How can a small protein grip a surface where greasy side chains lie between patches of opposite charge? This site, on an RNA 2',3'-cyclic phosphodiesterase from Roseovarius, combines nonpolar helix and strand residues, several carboxylates, and loops bearing arginine and lysine. Any polar group that a binder covers gives up water and needs something in return.

The target sequence, possibly one domain of the enzyme: MRSFIAIPVPEEQADPLLDVQHALEVGRPVPPENWHVTLAFLGNQTEDVLEHLHDRLSELEAPEFDMRIAGVDIFGGRKPSLLYAAVDSSEPLSHLRKKVRQVVRNAGIDLPRERFRPHVTLARFRKRLTMLETQRIAGVLEGWGDVEAGVLPVGHFTLYRSIAGPDGMIYEPLAEYPLGQRQDGA

The starting minibinder, 65 residues long: MLDEGMTLEEFRAAAREVAERKGAEPLFPLIDALYQLVKNAGPRKKRRFKRRARRRLENVDEPPF

The two are predicted to dock like this:
């Protein structure tokens, strides 16, 4: 079962990202129902492993916090491969990611060390882009690069199953994990 | 390598060289398209272009997910 752990980003909490996607008209847009900030990618795991992980994630304690989404850019400098909305780094977000990844590692799932760059993927590109496609991406980066997409409350995170569907990826929520009370300055 | 004190033309040429050195040649057409949008703009947009181009060339690897 292919799975990952993420913070869902509801469309109504980040509505300006629709305008970015509509202006882009290049590549394959990520449907708004699939917008998320990934905390851990689990790969293929057995149901027994995921059930054990679920029990550990249910015990995880971390405060609620607000998450700011602002700015648009690309990843994949050796090949431009996706356009994303940037998510501000914050102590509560980094803390949650660290706790989630520790629980996952304690469950025996190998997670490589990596720099946390929180983001919402908006569109994926093919390997080769035409000059017109490149010019359109440039126009979006220049016009929308400083967009303020929203500040959303984060009150839970979700374990997802990833399923290949006829119209792209389907993300099925397996479980949701509420966060605790806010702390001062969170 | 990329100095934001360079002229815009010098910066564009240096960015091409950096992209080639890092094996990120596919990024240069996008950087060049952005240059074309800002080459006649005011100093603020030119500074933003240089800052963002530098950042993109420093982060050439895609996150794993």
């Amino acid at each position: 079962m292919r799975s990952f752990i993420a913070i869902p980003v509801p469309e109504e909490q980040a509505d300006p990202l629709l305008d970015v996607q509509h202006a882009l008209e290049v590549g394959r847009p990520v449907p708004p129902e699939n917008w998320h900030v990934t905390l851990a990618f689990l790969g293929n795991q057995t149901e027994d492993v995921l059930e054990h992980l679920h029990d550990r994630l249910s015990e995880l304690e971390a405060p609620e916090f607000d998450m700011r989404i602002a700015g648009v850019d690309i990843f994949g400098g050796r090949k431009p491969s996706l356009l994303y909305a940037a998510v501000d780094s914050s102590e509560p977000l980094s803390h949650l990611r660290k706790k989630v990844r520790q629980v996952v590692r304690n469950a025996g799932i190998d997670l490589p060390r990596e720099r946390f760059r929180p983001h919402v993927t908006l569109a994926r590109f093919r390997k080769r882009l035409t000059m017109l496609e490149t010019q359109r991406i440039a126009g979006v980066l220049e016009g929308w690069g400083d967009v303020e997409a929203g500040v959303l409350p984060v009150g839970h995170f979700t374990l997802y199953r990833s399923i290949a569907g006829p119209d792209g990826m389907i993300y099925e929520p397996l479980a949701e994990y509420p966060l605790g009370q806010r702390q001062d300055g969170a | 390598m990329l100095d934001e004190g360079m002229t815009l033309e010098e910066f564009r040429a240096a960015a091409r060289e950096v992209a080639e050195r890092k094996g990120a040649e596919p990024l240069f057409p996008l950087i060049d398209a952005l240059y074309q949008l800002v080459k006649n703009a005011g100093p603020r947009k030119k500074r933003r272009f240089k800052r963002r181009a530098r950042r993109r060339l420093e982060n050439v690897d895609e996150p794993p997910f």

All structures and outcomes here are computed rather than measured, so real binding may differ. Each mutant is built from and compared with the parent, meaning the best design so far, and every edit is in the binder.

Does p.Asn59Pro disrupt the binder's association with the target?

Prediction: Yes, severely. In the parent, Asn59 in helix 3 only grazes the target's Arg115 and Arg117, yet with proline the binder cannot be placed reliably. Proline lacks a backbone amide hydrogen and restricts the chain, so it may distort the helix end and misdirect the tail beyond it. Asn59 stays.

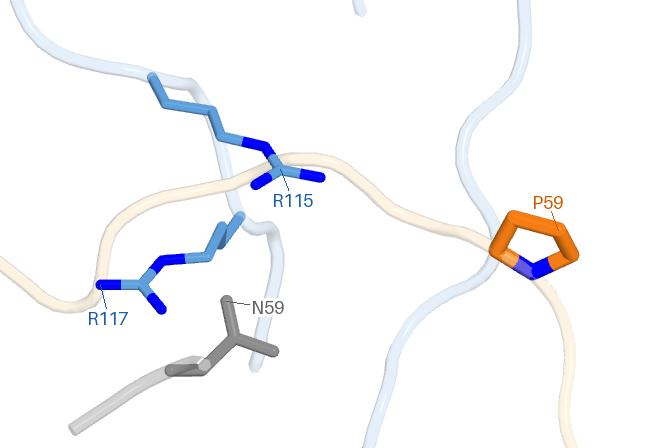
The p.Asn59Pro edit overlaid on the parent's pose, with the old side chain gray, the new one orange, and target residues Arg115 and Arg117 blue. Here and below, any dashes link polar atoms that lie close in one sampled model; the description keeps to bonds found in a majority of the models.

True or false: p.Ala41Ser would cost the binder some of its binding to the target.

Prediction: False; it gains binding, and this mutant becomes the parent. Neither alanine nor serine at this loop position keeps a steady contact with the target, so contacts do not explain the gain. A small hydroxyl may simply suit the binder's own loop.

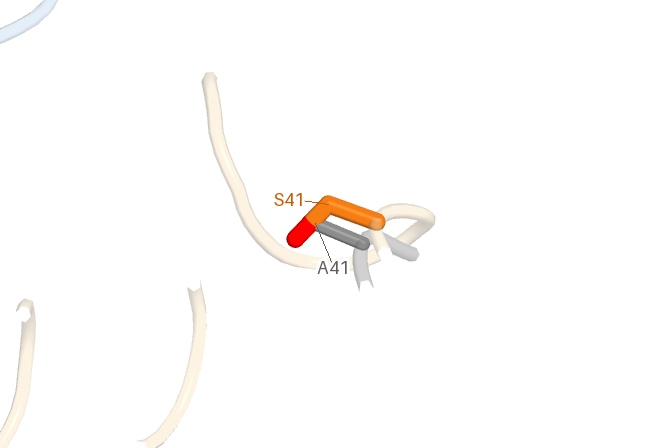
The p.Ala41Ser edit, with no target residue near enough to draw.

What is the expected affinity change for the p.Val60His mutant?

Prediction: A decrease, so valine is kept. Val60, in the binder's tail, rests against the target's Gly77, and their backbones share a hydrogen bond. Histidine merely brushes Gly76 and Gly77, and the backbone hydrogen bond from binder Lys22 to target Arg78 also disappears. The polar ring may sit poorly against this glycine loop.

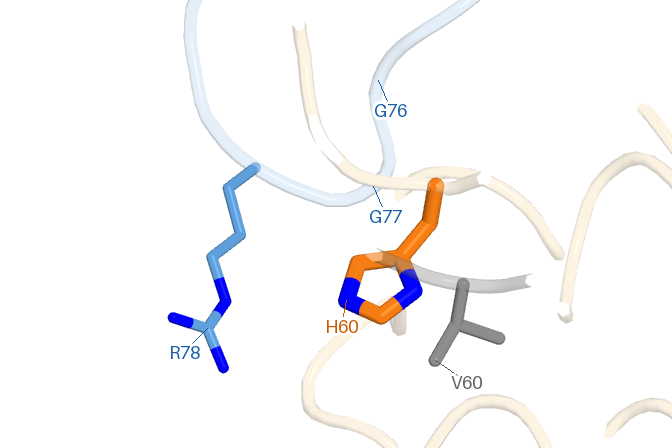
The p.Val60His edit beside target residues Gly76, Gly77 and Arg78.

Does p.Val60Ile weaken the binder's hold on the target?

Prediction: Yes, the hold weakens, and the edit is dropped. Isoleucine still lies against target Gly77 but loses the backbone hydrogen bond. Elsewhere in the tail, Glu62 gains salt bridges to target Arg115 and Arg117, and Pro64 meets target Phe75. The tail seems to rearrange, with new contacts that bring no net benefit.

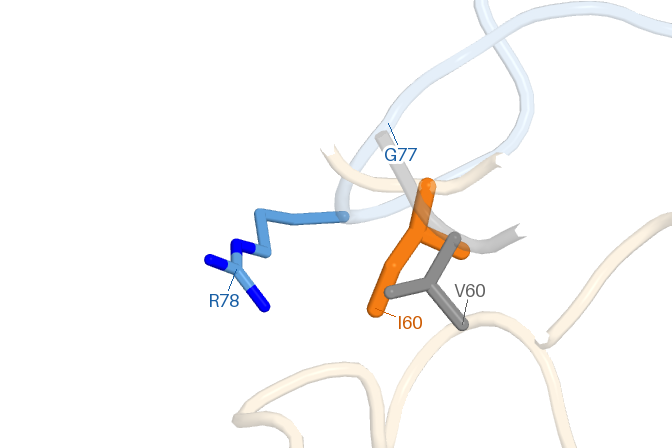
The p.Val60Ile edit with target residues Gly77 and Arg78.

True or false: p.Lys22Glu would cost the binder some affinity.

Prediction: False; binding is retained at about the same level, and the parent keeps lysine. Either residue at this helix 1 position makes a backbone hydrogen bond to target Arg78. A contact made through the main chain could explain why reversing the side chain's charge matters so little.

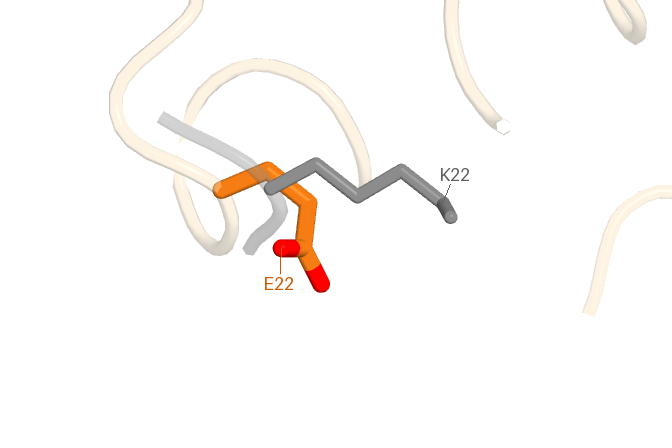
The p.Lys22Glu edit, with no target residue within drawing range.

What change in affinity is expected from p.Leu34Gln?

Prediction: A decrease, so leucine remains. From helix 2, Leu34 nestles against the target's Ala138 and Leu141, whereas glutamine reaches only Ala138. A polar amide is probably a poor cover for this nonpolar patch. Binder Lys22 also loses its bond to target Arg78, although binder Pro26 now touches that arginine and binder Arg52 hydrogen bonds to the backbone of target Leu141.

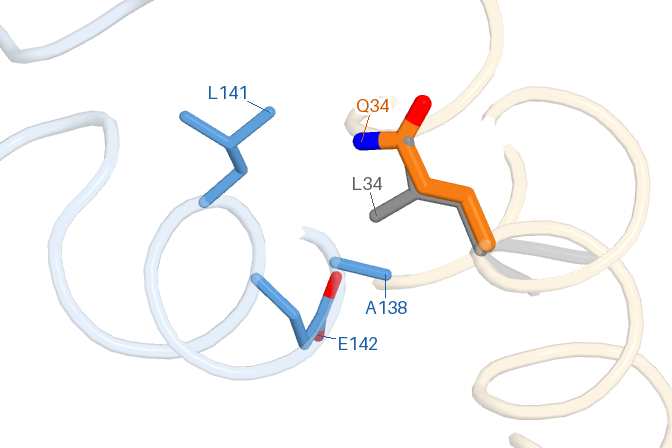
The p.Leu34Gln edit facing target residues Ala138, Leu141 and Glu142.

Does p.Ala33Asp disrupt association with the target?

Prediction: Yes, to a large degree, and the edit is discarded. Ala33 in helix 2 sits against target Gln135. Aspartate keeps that contact and adds a hydrogen bond to the Gln135 backbone, which may not repay the cost of stripping water from a carboxylate. Distant contacts shift too: binder Val60 loses its bond to target Gly77, while binder Glu62 pairs with target Arg117.

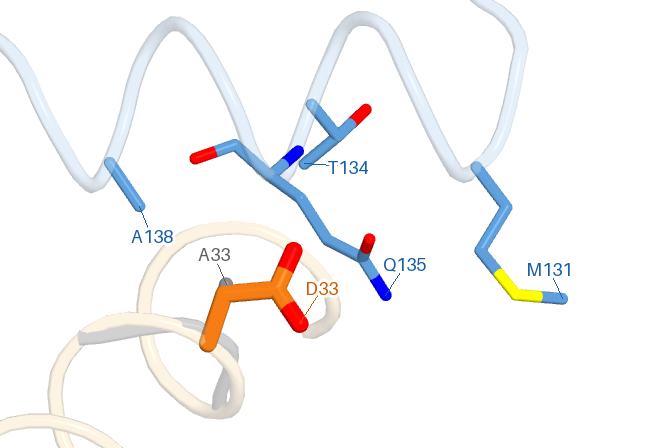
The p.Ala33Asp edit with target residues Met131, Thr134, Gln135 and Ala138.

True or false: p.Pro29Glu would take away some binding.

Prediction: False; binding improves, and Glu29 joins Ser41 in the parent. Proline and glutamate both just skim target Thr134, so no new contact accounts for the change. The position lies in helix 2, and replacing proline may let that helix form more regularly.

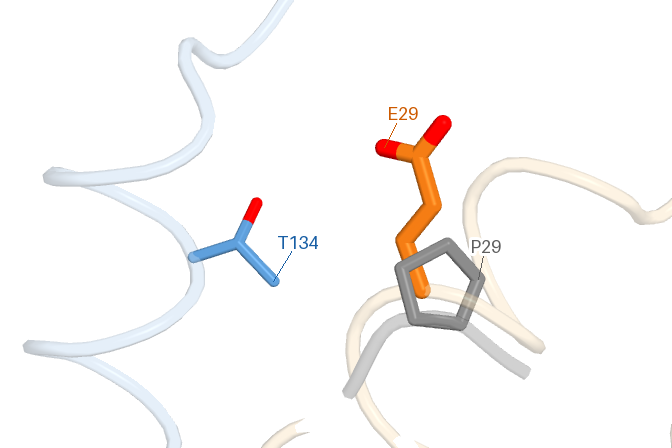
The p.Pro29Glu edit next to target residue Thr134.

What is the expected affinity change for the p.Leu27Asn mutant?

Prediction: A large decrease, so leucine stays. Leu27 in helix 2 makes only glancing contact with target Ile74 and the loop from Gly77 to Pro80, but with asparagine no dependable bound arrangement emerges. Leucine's nonpolar bulk may support the binder's own fold or shelter the edge of the interface.

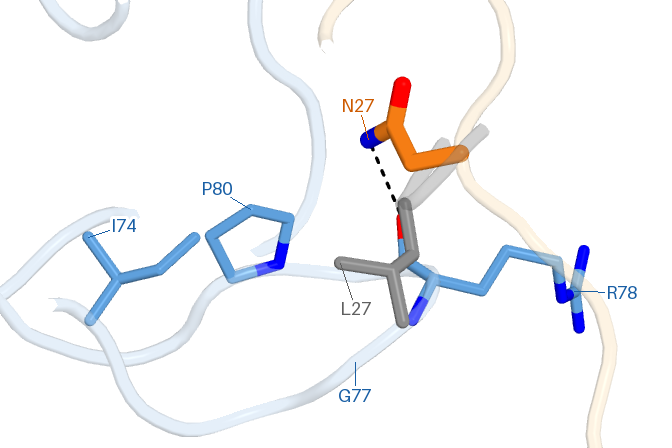
The p.Leu27Asn edit among target residues Ile74, Gly77, Arg78 and Pro80.

Does p.Glu62Thr interfere with the binder's association?

Prediction: No, association is essentially unaffected, and the parent stands. Glu62 in the tail lightly touches target Arg117. Threonine instead settles against target Phe75 and Leu82 and hydrogen bonds to Ser81, as suits a side chain with both a methyl and a hydroxyl. Binder Asn59 and Pro63 also gain contacts, which suggests that the tail has alternative arrangements of similar worth.

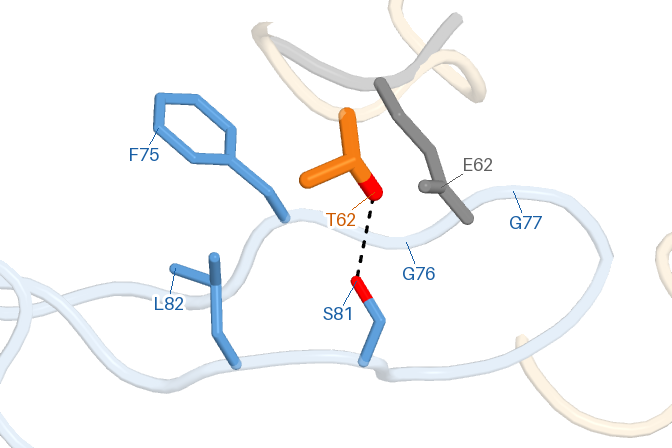
The p.Glu62Thr edit with target residues Phe75, Gly76, Gly77, Ser81 and Leu82.

True or false: p.Ala33Gly would cost the binder some of its binding.

Prediction: True, much binding is lost, and alanine is kept. Without its methyl group, the position no longer presses on target Gln135 and only grazes Ala138. Glycine may also loosen helix 2. Together with the aspartate result, this suggests a need for a small, nonpolar residue that favors a helix.

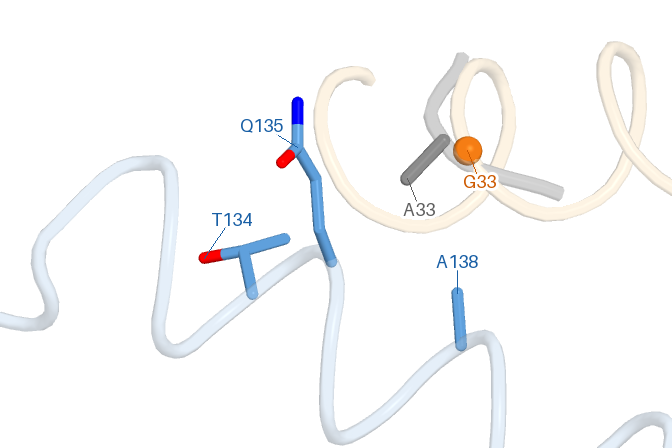
The p.Ala33Gly edit opposite target residues Thr134, Gln135 and Ala138.

What affinity change is expected with p.Val60Leu?

Prediction: None to speak of, so valine remains. Leucine preserves the tail's contact with target Gly77 but not the backbone hydrogen bond. Isoleucine loses the same bond and falls behind its own parent, so that bond alone cannot explain the outcomes here.

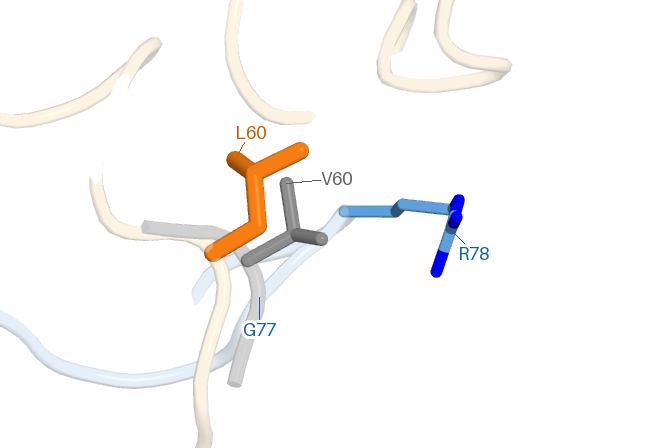
The p.Val60Leu edit beside target residues Gly77 and Arg78.

Does p.Val60Phe disrupt the complex?

Prediction: No, association is about the same, and the edit is not carried forward. Phenylalanine trades valine's backbone bond for contact across target Gly77 and Arg78, while binder Asp61 gains a salt bridge to target Arg115. There appears to be room for bulk. Histidine's polarity and isoleucine's particular shape may be what set them back, though they are judged against an earlier parent.

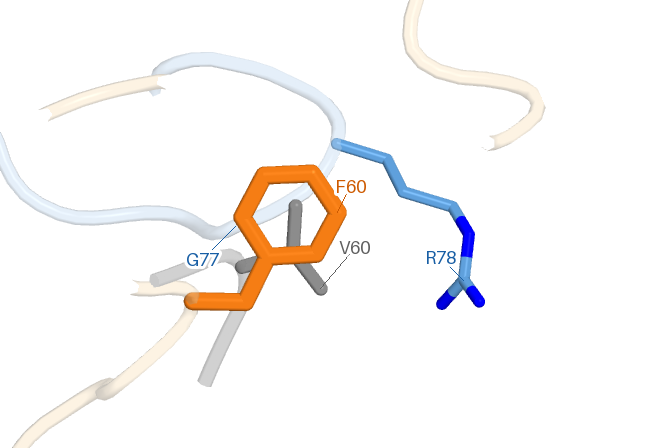
The p.Val60Phe edit with target residues Gly77 and Arg78.

True or false: p.Lys22His would reduce binding to the target.

Prediction: True, binding falls sharply, and lysine stays. The parent's backbone hydrogen bond to target Arg78 gives way to a complex with no trustworthy placement. Since glutamate is tolerated, losing the positive charge is an unlikely cause. Lysine and glutamate are both flexible and comfortable in helices, whereas histidine's ring may unsettle this part of helix 1.

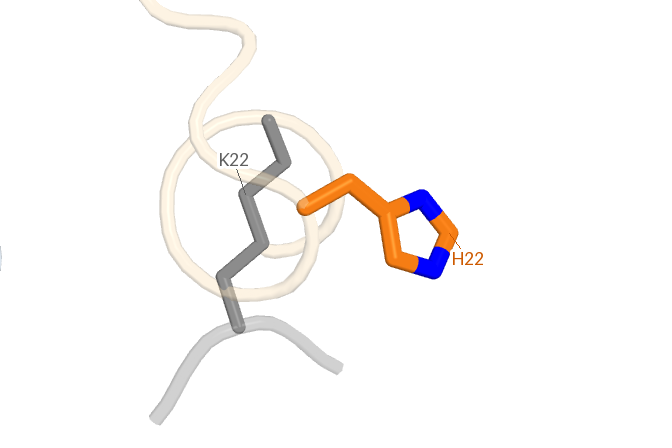
The p.Lys22His edit overlaid on the parent's pose, with no target residue close enough to draw.

What is the expected affinity change for the p.Arg56Tyr mutant?

Prediction: An increase, making this mutant the parent. Arg56 in helix 3 forms a salt bridge with target Asp73. Tyrosine hydrogen bonds to that aspartate and lies against both it and Ile74, so it probably suits a strand with charged and nonpolar residues side by side. Binder Arg52 switches its salt bridge from target Asp146 to Asp73, and binder Phe65 meets target Phe75, which may also contribute.

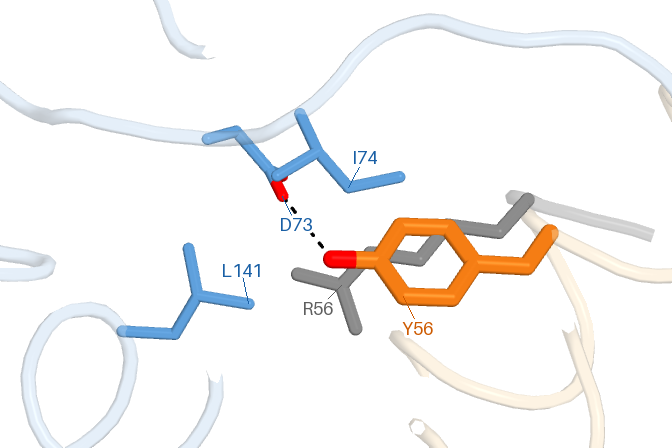
The p.Arg56Tyr edit with target residues Asp73, Ile74 and Leu141.

Does p.Asp61Asn disrupt the binder's association with the target?

Prediction: No, association hardly changes, and aspartate is kept. The salt bridge from this tail position to target Arg78 becomes a hydrogen bond. A neutral polar partner appears to serve that arginine about as well as a charged one.

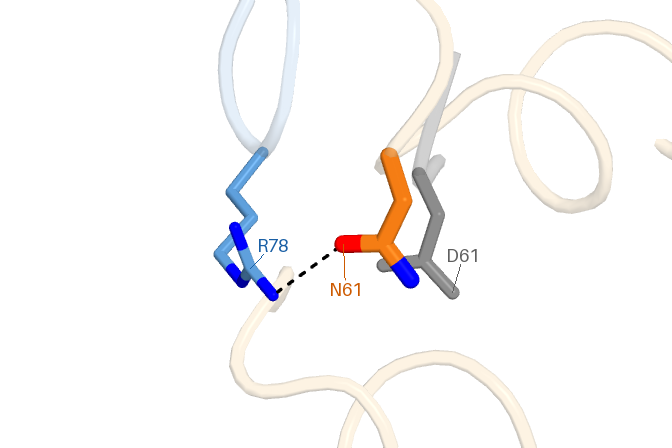
The p.Asp61Asn edit next to target residue Arg78.

True or false: p.Arg48Lys would cost the binder some binding.

Prediction: False; binding is retained, and the parent is unchanged. From helix 3, arginine and lysine each form a salt bridge with target Asp146. Positive charge seems to count for more here than the shape of the group carrying it.

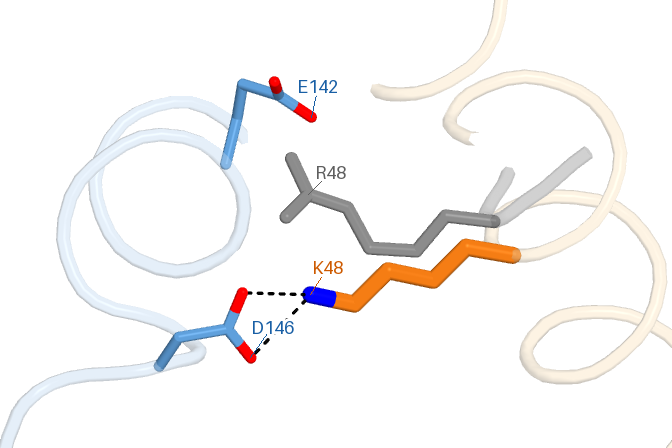
The p.Arg48Lys edit near target residues Glu142 and Asp146.

The best design overall carries p.Pro29Glu, p.Ala41Ser and p.Arg56Tyr. It is predicted to bind far better than the starting design, and its interface is modelled with confidence.

Its sequence: MLDEGMTLEEFRAAAREVAERKGAEPLFELIDALYQLVKNSGPRKKRRFKRRARRYLENVDEPPF

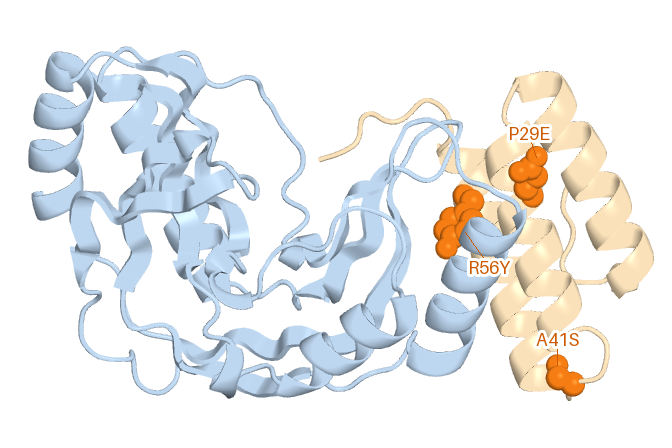
The whole final complex, with the target pale blue, the binder pale orange, and side chains that differ from the start as orange spheres.

What does this target want from a binder?

The predictions favor a nonpolar face on helix 2. Binder Leu30 lies among target Ile74, Pro80, Thr134, Ile137, Ala138 and Leu141, with binder Leu34 and Leu37 extending the cover around Ala138. On helix 3, they favor positive residues facing the target's acids: arginine or lysine at 48 for Asp146, and Arg52 and Arg55 for Asp73. Beside them, Tyr56 supplies both a hydrogen bond and a ring to set against the target's strand.

The target's basic loops are met by the binder's Lys22 backbone and Asp61 at Arg78, and by its Glu62 at Arg115 and Arg117, although asparagine at 61 or threonine at 62 does about as well. Binder Phe65 covers target Phe75, Leu82 and His119. The predictions also favor alanine at binder position 33, leucine at 27, glutamate at 29 and serine at 41, the last three despite little or no direct contact.

In the binder, they disfavor polar amides at 27 and 34, aspartate or glycine at 33, proline at 59, histidine at 22, and histidine or isoleucine at 60. Extra tail contacts do not reliably raise predicted affinity, whereas residues that scarcely reach the target can matter greatly, probably by holding the binder in shape.